Interviewer: The target is a bacterial glycine cleavage system H protein: MARDPSTLRYAETHEWVDVQEEGGDKFATIGISAFAVEQLNDLVYMDLPEVGRTLEVGEEFGEVESVKAVSPLYSPVAGEVVAVHTDLPDNLDNLNDDAFDFGWILKVKLSADLPETLMDFAAYQKQCSEAG

The starting design is an 82-residue minibinder: SLMERRRAEYYVDELVKRYVAIWKMIKAGGDVREILRILEEAREVLEAYIALAHVVSEEDLEDVINAFQRLVNAVEEYIRRQ

Predicted structure:
């Protein structure tokens, strides 16, 4: 089933978070929003963390580069990286059409609850409309 | 004109393709001579884009030139490590 952007949580830095529960553990799938992809425009490079890395909330885990800018990627959650989308850096143009399914970047086994500062979709859209 | 604006967009796409291709080759430990050949192609595309500067914003022009410089820097670093 396609991931619905309206059900996700969002960081101010445009990372989206989709939480799943499996076997009593909680996992977060993380990507960047369609808004962020549009602002970056012509994507040319992405750097991904290694599986097994432990992340803290707000920690830079990688970067994405476009013709326009080089932007850090920040973790919206705390936990251990259990998967990374290894095909994504070679298929960045697909983000223009699918930031929320194909565009997943990493999966994290959560070590803490999501930060209260993460926005729901409505609050995130308000931030985007006020940008500029 | 609209035709010139579309051509400028085409050249940006051609630069992006070469940027991505060079990074793929760098990550794979690719041949320096082939990387330099593709970089020269990117430079030629950039010059064609610059010839259309009158139909793009100054910000877009600067962004494209800066992106090319970042690509050159990446290739130079790769060569230095060989």
């Amino acid at each position: 089933m396609a991931r619905d952007p309206s059900t996700l949580r969002y960081a101010e830095t445009h990372e989206w978070v989709d939480v799943q529960e499996e076997g009593g553990d909680k996992f977060a799938t993380i990507g960047i929003s369609a808004f962020a992809v549009e602002q970056l425009n012509d994507l040319v490079y992405m750097d991904l963390p290694e599986v097994g890395r432990t992340l803290e909330v707000g920690e830079e885990f990688g970067e994405v580069e476009s013709v326009k800018a080089v932007s850090p990627l920040y973790s919206p959650v705390a936990g251990e990286v259990v998967a990374v989308h290894t095909d994504l850096p070679d298929n960045l143009d697909n983000l223009n059409d699918d930031a929320f399914d194909f565009g997943w970047i990493l999966k994290v086994k959560l070590s803490a609850d999501l930060p209260e500062t993460l926005m729901d979709f409505a609050a995130y859209q308000k931030q985007c409309s006020e940008a500029g | 004109s609209l035709m010139e604006r579309r051509r400028a967009e085409y050249y940006v796409d051609e630069l992006v393709k070469r940027y991505v291709a060079i990074w793929k080759m760098i990550k794979a430990g690719g041949d320096v001579r082939e990387i330099l050949r593709i970089l020269e192609e990117a430079r030629e595309v950039l010059e064609a884009y610059i010839a259309l500067a009158h139909v793009v914003s100054e910000e877009d022009l600067e962004d494209v030139i800066n992106a090319f410089q970042r690509l050159v820097n990446a290739v130079e670093e790769y060569i230095r490590r060989q």

Where do they meet?

Designer: Binder helices 1 and 3 lie against target strands bearing Val44, Tyr45, Glu63, Glu65 and Ser66, a loop bearing Val67 and Lys68, and a helix bearing Asp90. Every structure and effect on binding described here is computed, not measured.

Interviewer: What does the substitution W23K do?

Designer: Binder Trp23, on helix 1, rests against target Tyr45. With lysine, the design is predicted to bind more tightly and becomes the incumbent, the basis for further substitutions. Lys23 keeps that contact and adds salt bridges to target Glu63 and Glu65, so its charge probably suits this acidic patch.

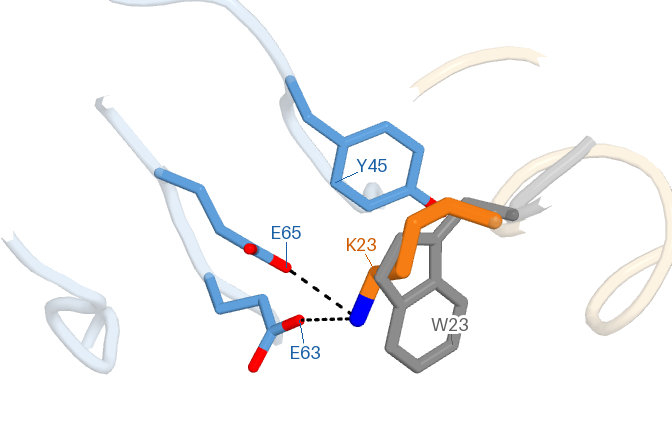
W23K beside target Tyr45, Glu63 and Glu65, with the old side chain gray, the new one orange and target residues blue. Only one of the repeated predictions is pictured each time, with dashes for its possible hydrogen bonds; the text counts only contacts that most of the models share.

Interviewer: And Y19H?

Designer: Binder Tyr19, a turn away, touches and hydrogen-bonds to target Glu65. Histidine ranks higher and is carried forward. It lies against target Val44 instead, but several other contacts shift too, leaving the cause unclear.

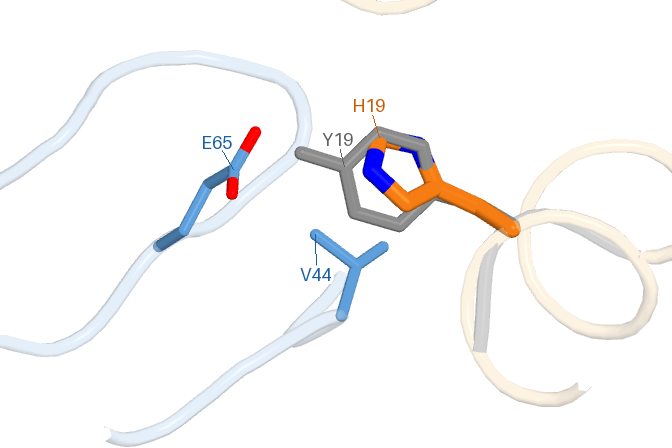
Y19H with target Val44 and Glu65.

Interviewer: What about R70H, on helix 3?

Designer: Binder Arg70 touches target Glu65 and Val70, forms a salt bridge with that glutamate, and hydrogen-bonds to the backbone of Ser66 and Val67. The design ranks far lower, so arginine stays. No reliable pose emerges; histidine, short and mostly neutral, probably cannot sustain that network.

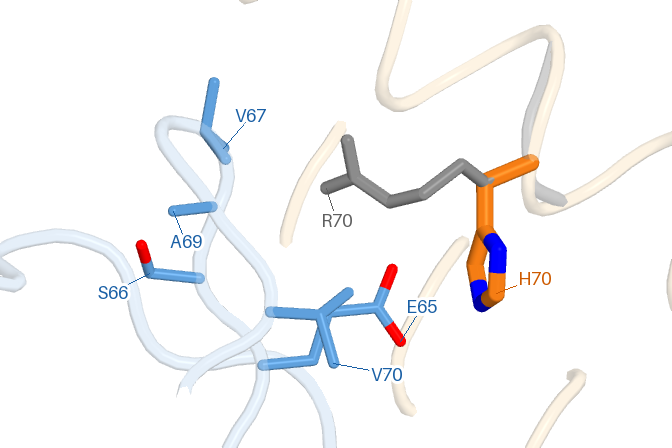
R70H overlaid on the earlier pose, near target Glu65, Ser66 and Val67.

Interviewer: How does A67F fare?

Designer: Binder Ala67, also on helix 3, contacts only target Val67. Predicted binding is tighter, making this the incumbent. The phenylalanine reaches target Val44, Ser66 and Val67, plausibly covering a largely nonpolar surface that alanine leaves open. Binder Lys27 also gains a salt bridge to target Asp47, and binder His19 shifts to target Glu65.

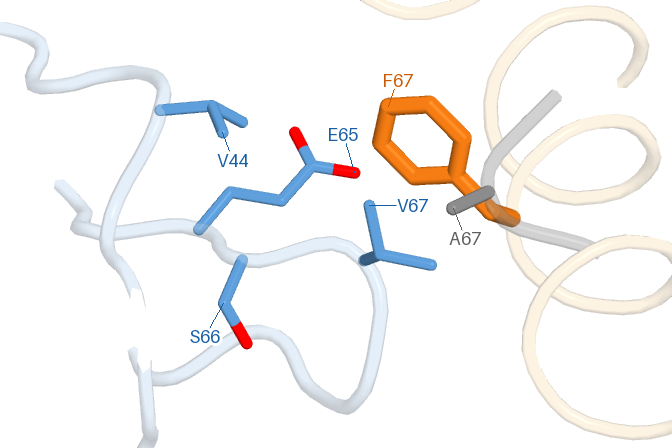
A67F with target Val44, Ser66 and Val67.

Interviewer: What happens with K23L?

Designer: Binder Lys23 touches target Tyr45 and pairs with Glu63 and Glu65. The ranking hardly moves, and lysine stays. Leucine keeps the Tyr45 contact without either salt bridge. That tempers the charge explanation: replacing bulky tryptophan with something slimmer may matter more.

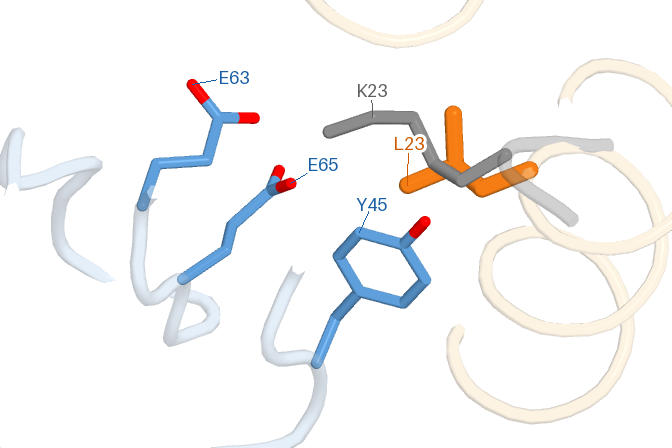
K23L with target Tyr45, Glu63 and Glu65.

Interviewer: And R70Q?

Designer: In this incumbent, binder Arg70 holds its earlier network and also touches target Ala69. The glutamine design is predicted to bind far more weakly and is set aside. Glutamine makes no lasting target contact. It can donate hydrogen bonds, but presumably lacks the necessary reach and charge.

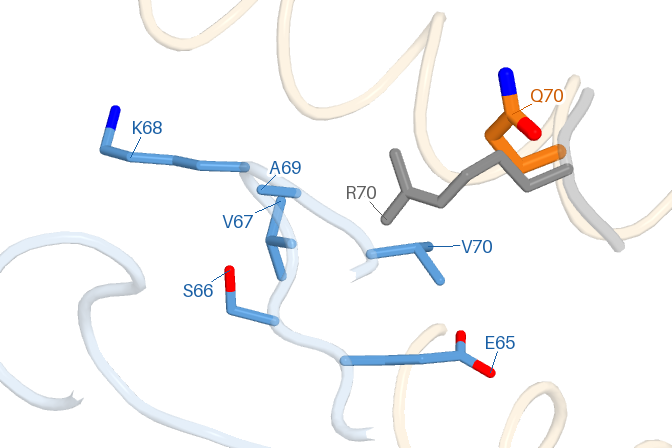
R70Q beside the target stretch from Glu65 to Val70.

Interviewer: What about R70E?

Designer: It replaces the binder arginine paired with target Glu65. This design ranks far lower. Glutamate finds no stable partner, and its negative charge may be repelled by Glu65.

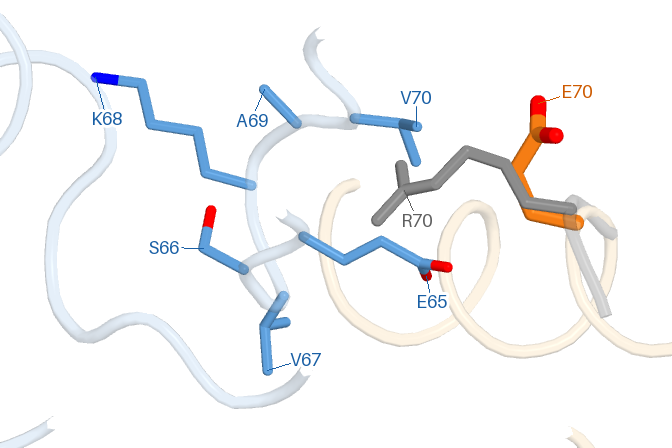
R70E with target Glu65, Ser66, Val67 and Val70.

Interviewer: What does F67V do?

Designer: Binder Phe67 spans target Val44, Ser66 and Val67. With valine, predicted binding is much weaker. Of those contacts only target Val67 remains, suggesting that a hydrophobic side chain also needs reach here.

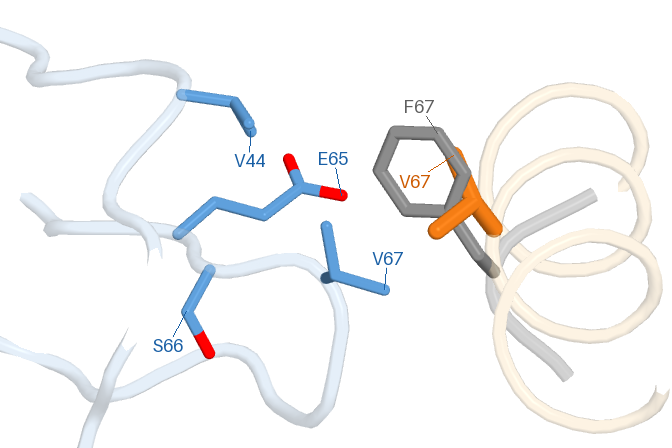
F67V with target Val44, Ser66 and Val67.

Interviewer: And F67I?

Designer: Isoleucine replaces the same ring over the same target residues, and the design ranks far below the incumbent. It only grazes target Glu65 and Val67. A side chain branched close to the backbone seems a poor stand-in for a flat ring.

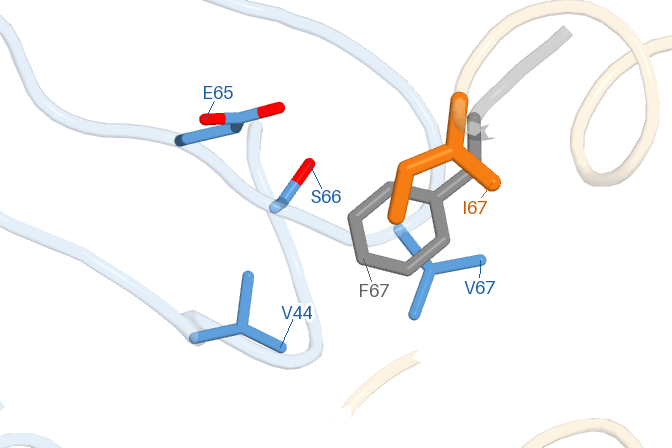
F67I with target Val44, Glu65 and Val67.

Interviewer: How about V64I?

Designer: Binder Val64, on helix 3, just brushes target Val67. The design ranks about level, so valine stays. Isoleucine makes fuller contact with that residue, but the extra packing apparently adds little.

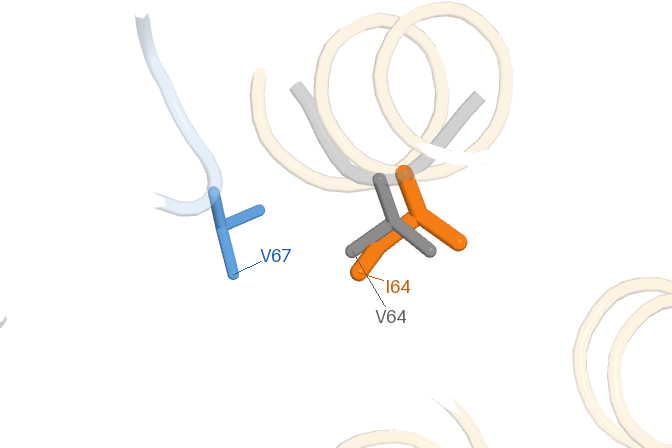
V64I beside target Val67.

Interviewer: What happens with V16M?

Designer: Binder Val16, on helix 1, sits against target Val44. The design is predicted to bind more weakly. Methionine touches more of the target, reaching Asp42, Val44 and Val67, yet binder Lys23 loses its salt bridge to target Glu63, and binder Lys27 loses its links to target Asp47 and Leu48. The longer side chain may nudge the helix out of place.

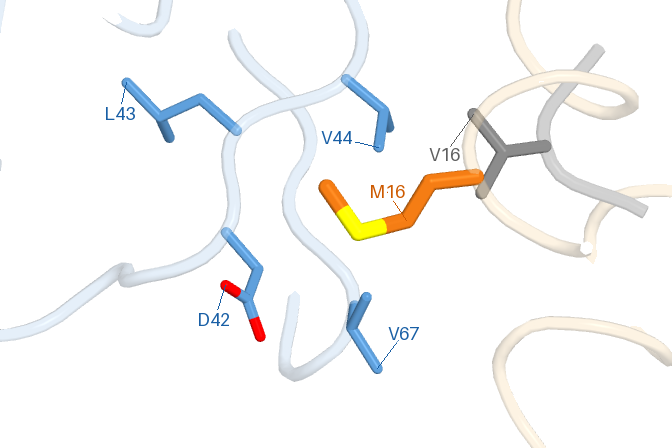
V16M with target Asp42, Val44 and Val67.

Interviewer: And F67W?

Designer: Binder Phe67 covers target Ser66 as well as Val44 and Val67. Tryptophan ranks much lower. It keeps both valines but loses Ser66, and binder Arg70 no longer packs against target Glu65. The larger ring may crowd its neighbour.

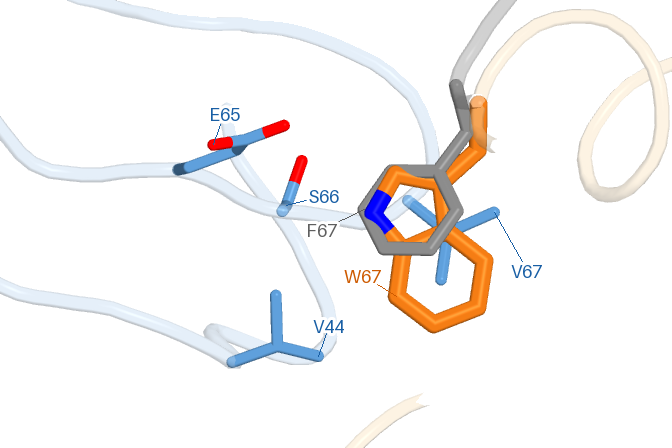
F67W with target Val44, Glu65, Ser66 and Val67.

Interviewer: What does R70G do?

Designer: It removes the binder side chain that engages target Glu65 and the nearby backbone. Predicted binding is weaker. Glycine holds no persistent target contact, which likely accounts for the drop, though the contacts do not explain why it costs less than glutamine.

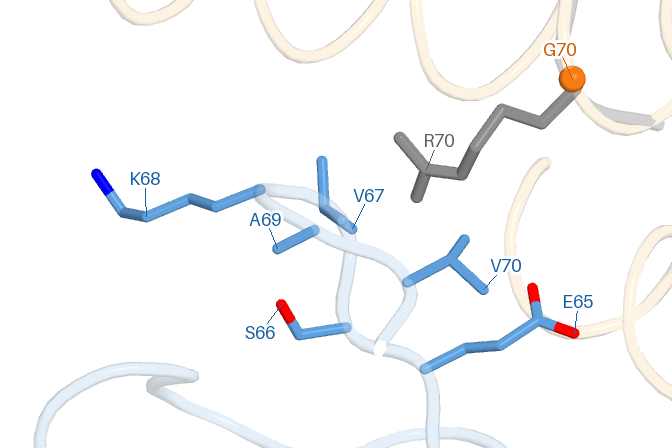
R70G beside the target stretch from Glu65 to Val70.

Interviewer: How does R70K fare?

Designer: Binder Arg70 offers a charge to target Glu65 and hydrogen bonds to the Ser66 and Val67 backbone. Lysine ranks lower. It retains only the contact with target Val70, so positive charge alone seems insufficient. Arginine's broad guanidinium group can serve several partners at once.

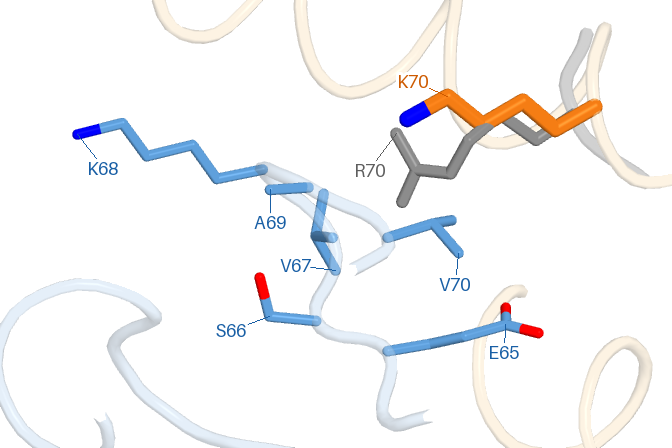
R70K with target Glu65, Ser66, Val67 and Val70.

Interviewer: And R70L?

Designer: Besides its polar bonds, binder Arg70 lies against target Glu65, Ala69 and Val70. The leucine design is expected to bind more weakly. Leucine merely skims target Val70, probably too little packing to offset the lost bonds.

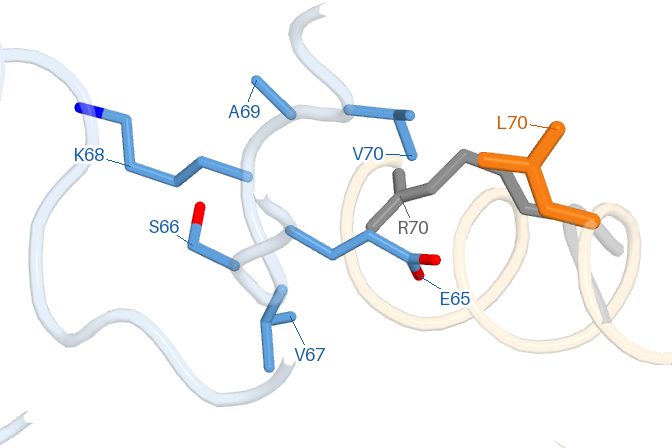
R70L with target Glu65, Ala69 and Val70.

Interviewer: What about D63L?

Designer: Binder Asp63, on helix 3, leans on target Lys68. The ranking is essentially unchanged, and aspartate stays. Leucine makes the same contact, suggesting that a negative charge is dispensable here.

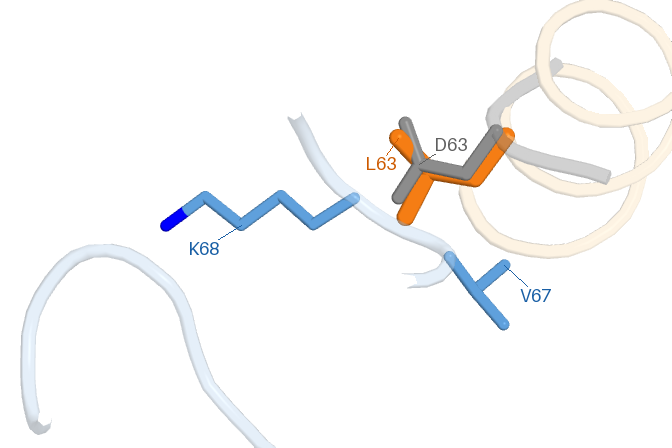
D63L with target Val67 and Lys68.

Interviewer: What happens with F67G?

Designer: The binder gives up the ring resting on target Val44, Ser66 and Val67. The design ranks far lower and has no dependable pose. Lost packing is a likely cause, and glycine may also loosen the helix.

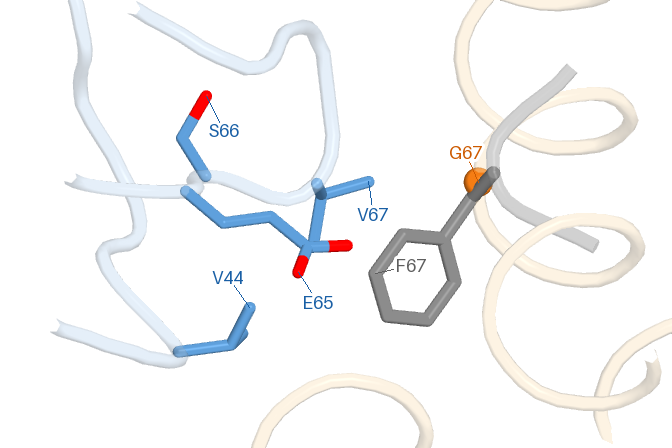
F67G with target Val44, Ser66 and Val67.

Interviewer: And F67Q?

Designer: Glutamine replaces binder Phe67 over that same patch. Binding is predicted to be far weaker. The pose is too uncertain to assign contacts, but a flexible polar amide presumably suits the target's valines poorly.

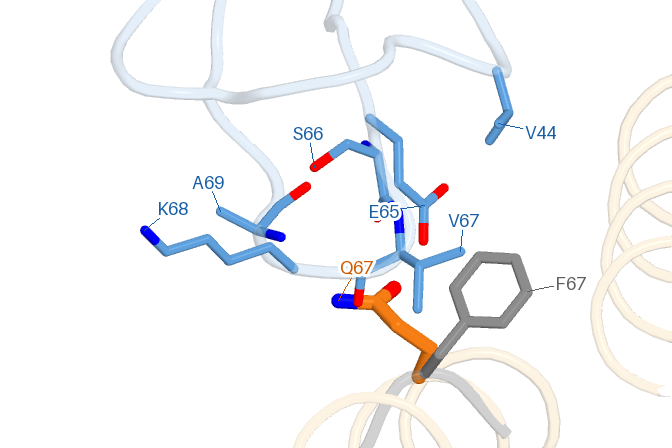
F67Q overlaid on the earlier pose, near target Val44, Ser66 and Val67.

Interviewer: Which design is best overall?

Designer: The incumbent carrying W23K, Y19H and A67F, which ranks far higher than the start: SLMERRRAEYYVDELVKRHVAIKKMIKAGGDVREILRILEEAREVLEAYIALAHVVSEEDLEDVINFFQRLVNAVEEYIRRQ

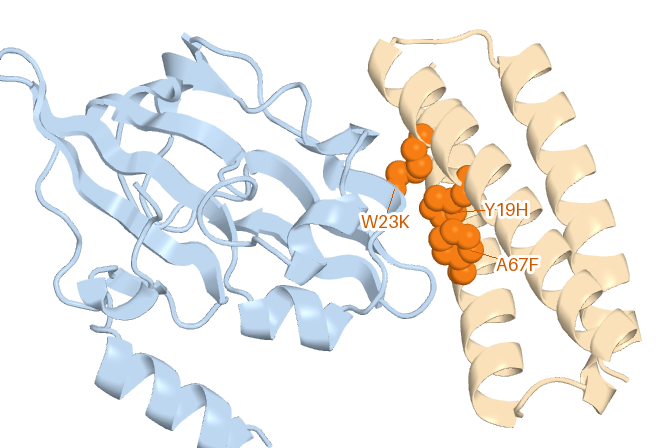
The final complex, with the target pale blue, the binder pale orange and side chains that differ from the start as orange spheres.

Interviewer: What does this target want from a binder?

Designer: The predictions favor two anchors on binder helix 3. Arg70 joins target Glu65 to the backbone of Ser66 and Val67, and every replacement tried ranks lower, even lysine. Binder Phe67 covers target Val44, Ser66 and Val67; smaller, branched, polar and larger alternatives all fall short.

On binder helix 1, they favor histidine over tyrosine at 19 and lysine over tryptophan at 23, where leucine does about as well. Binder Lys24 and Lys27 pair with target Asp90 and Asp47 respectively, though no substitution tests their worth. Binder positions 63 and 64 tolerate the substitutions tried. The predictions discourage disturbing either anchor or lengthening binder Val16 to methionine, which gains local contacts while losing others along the helix.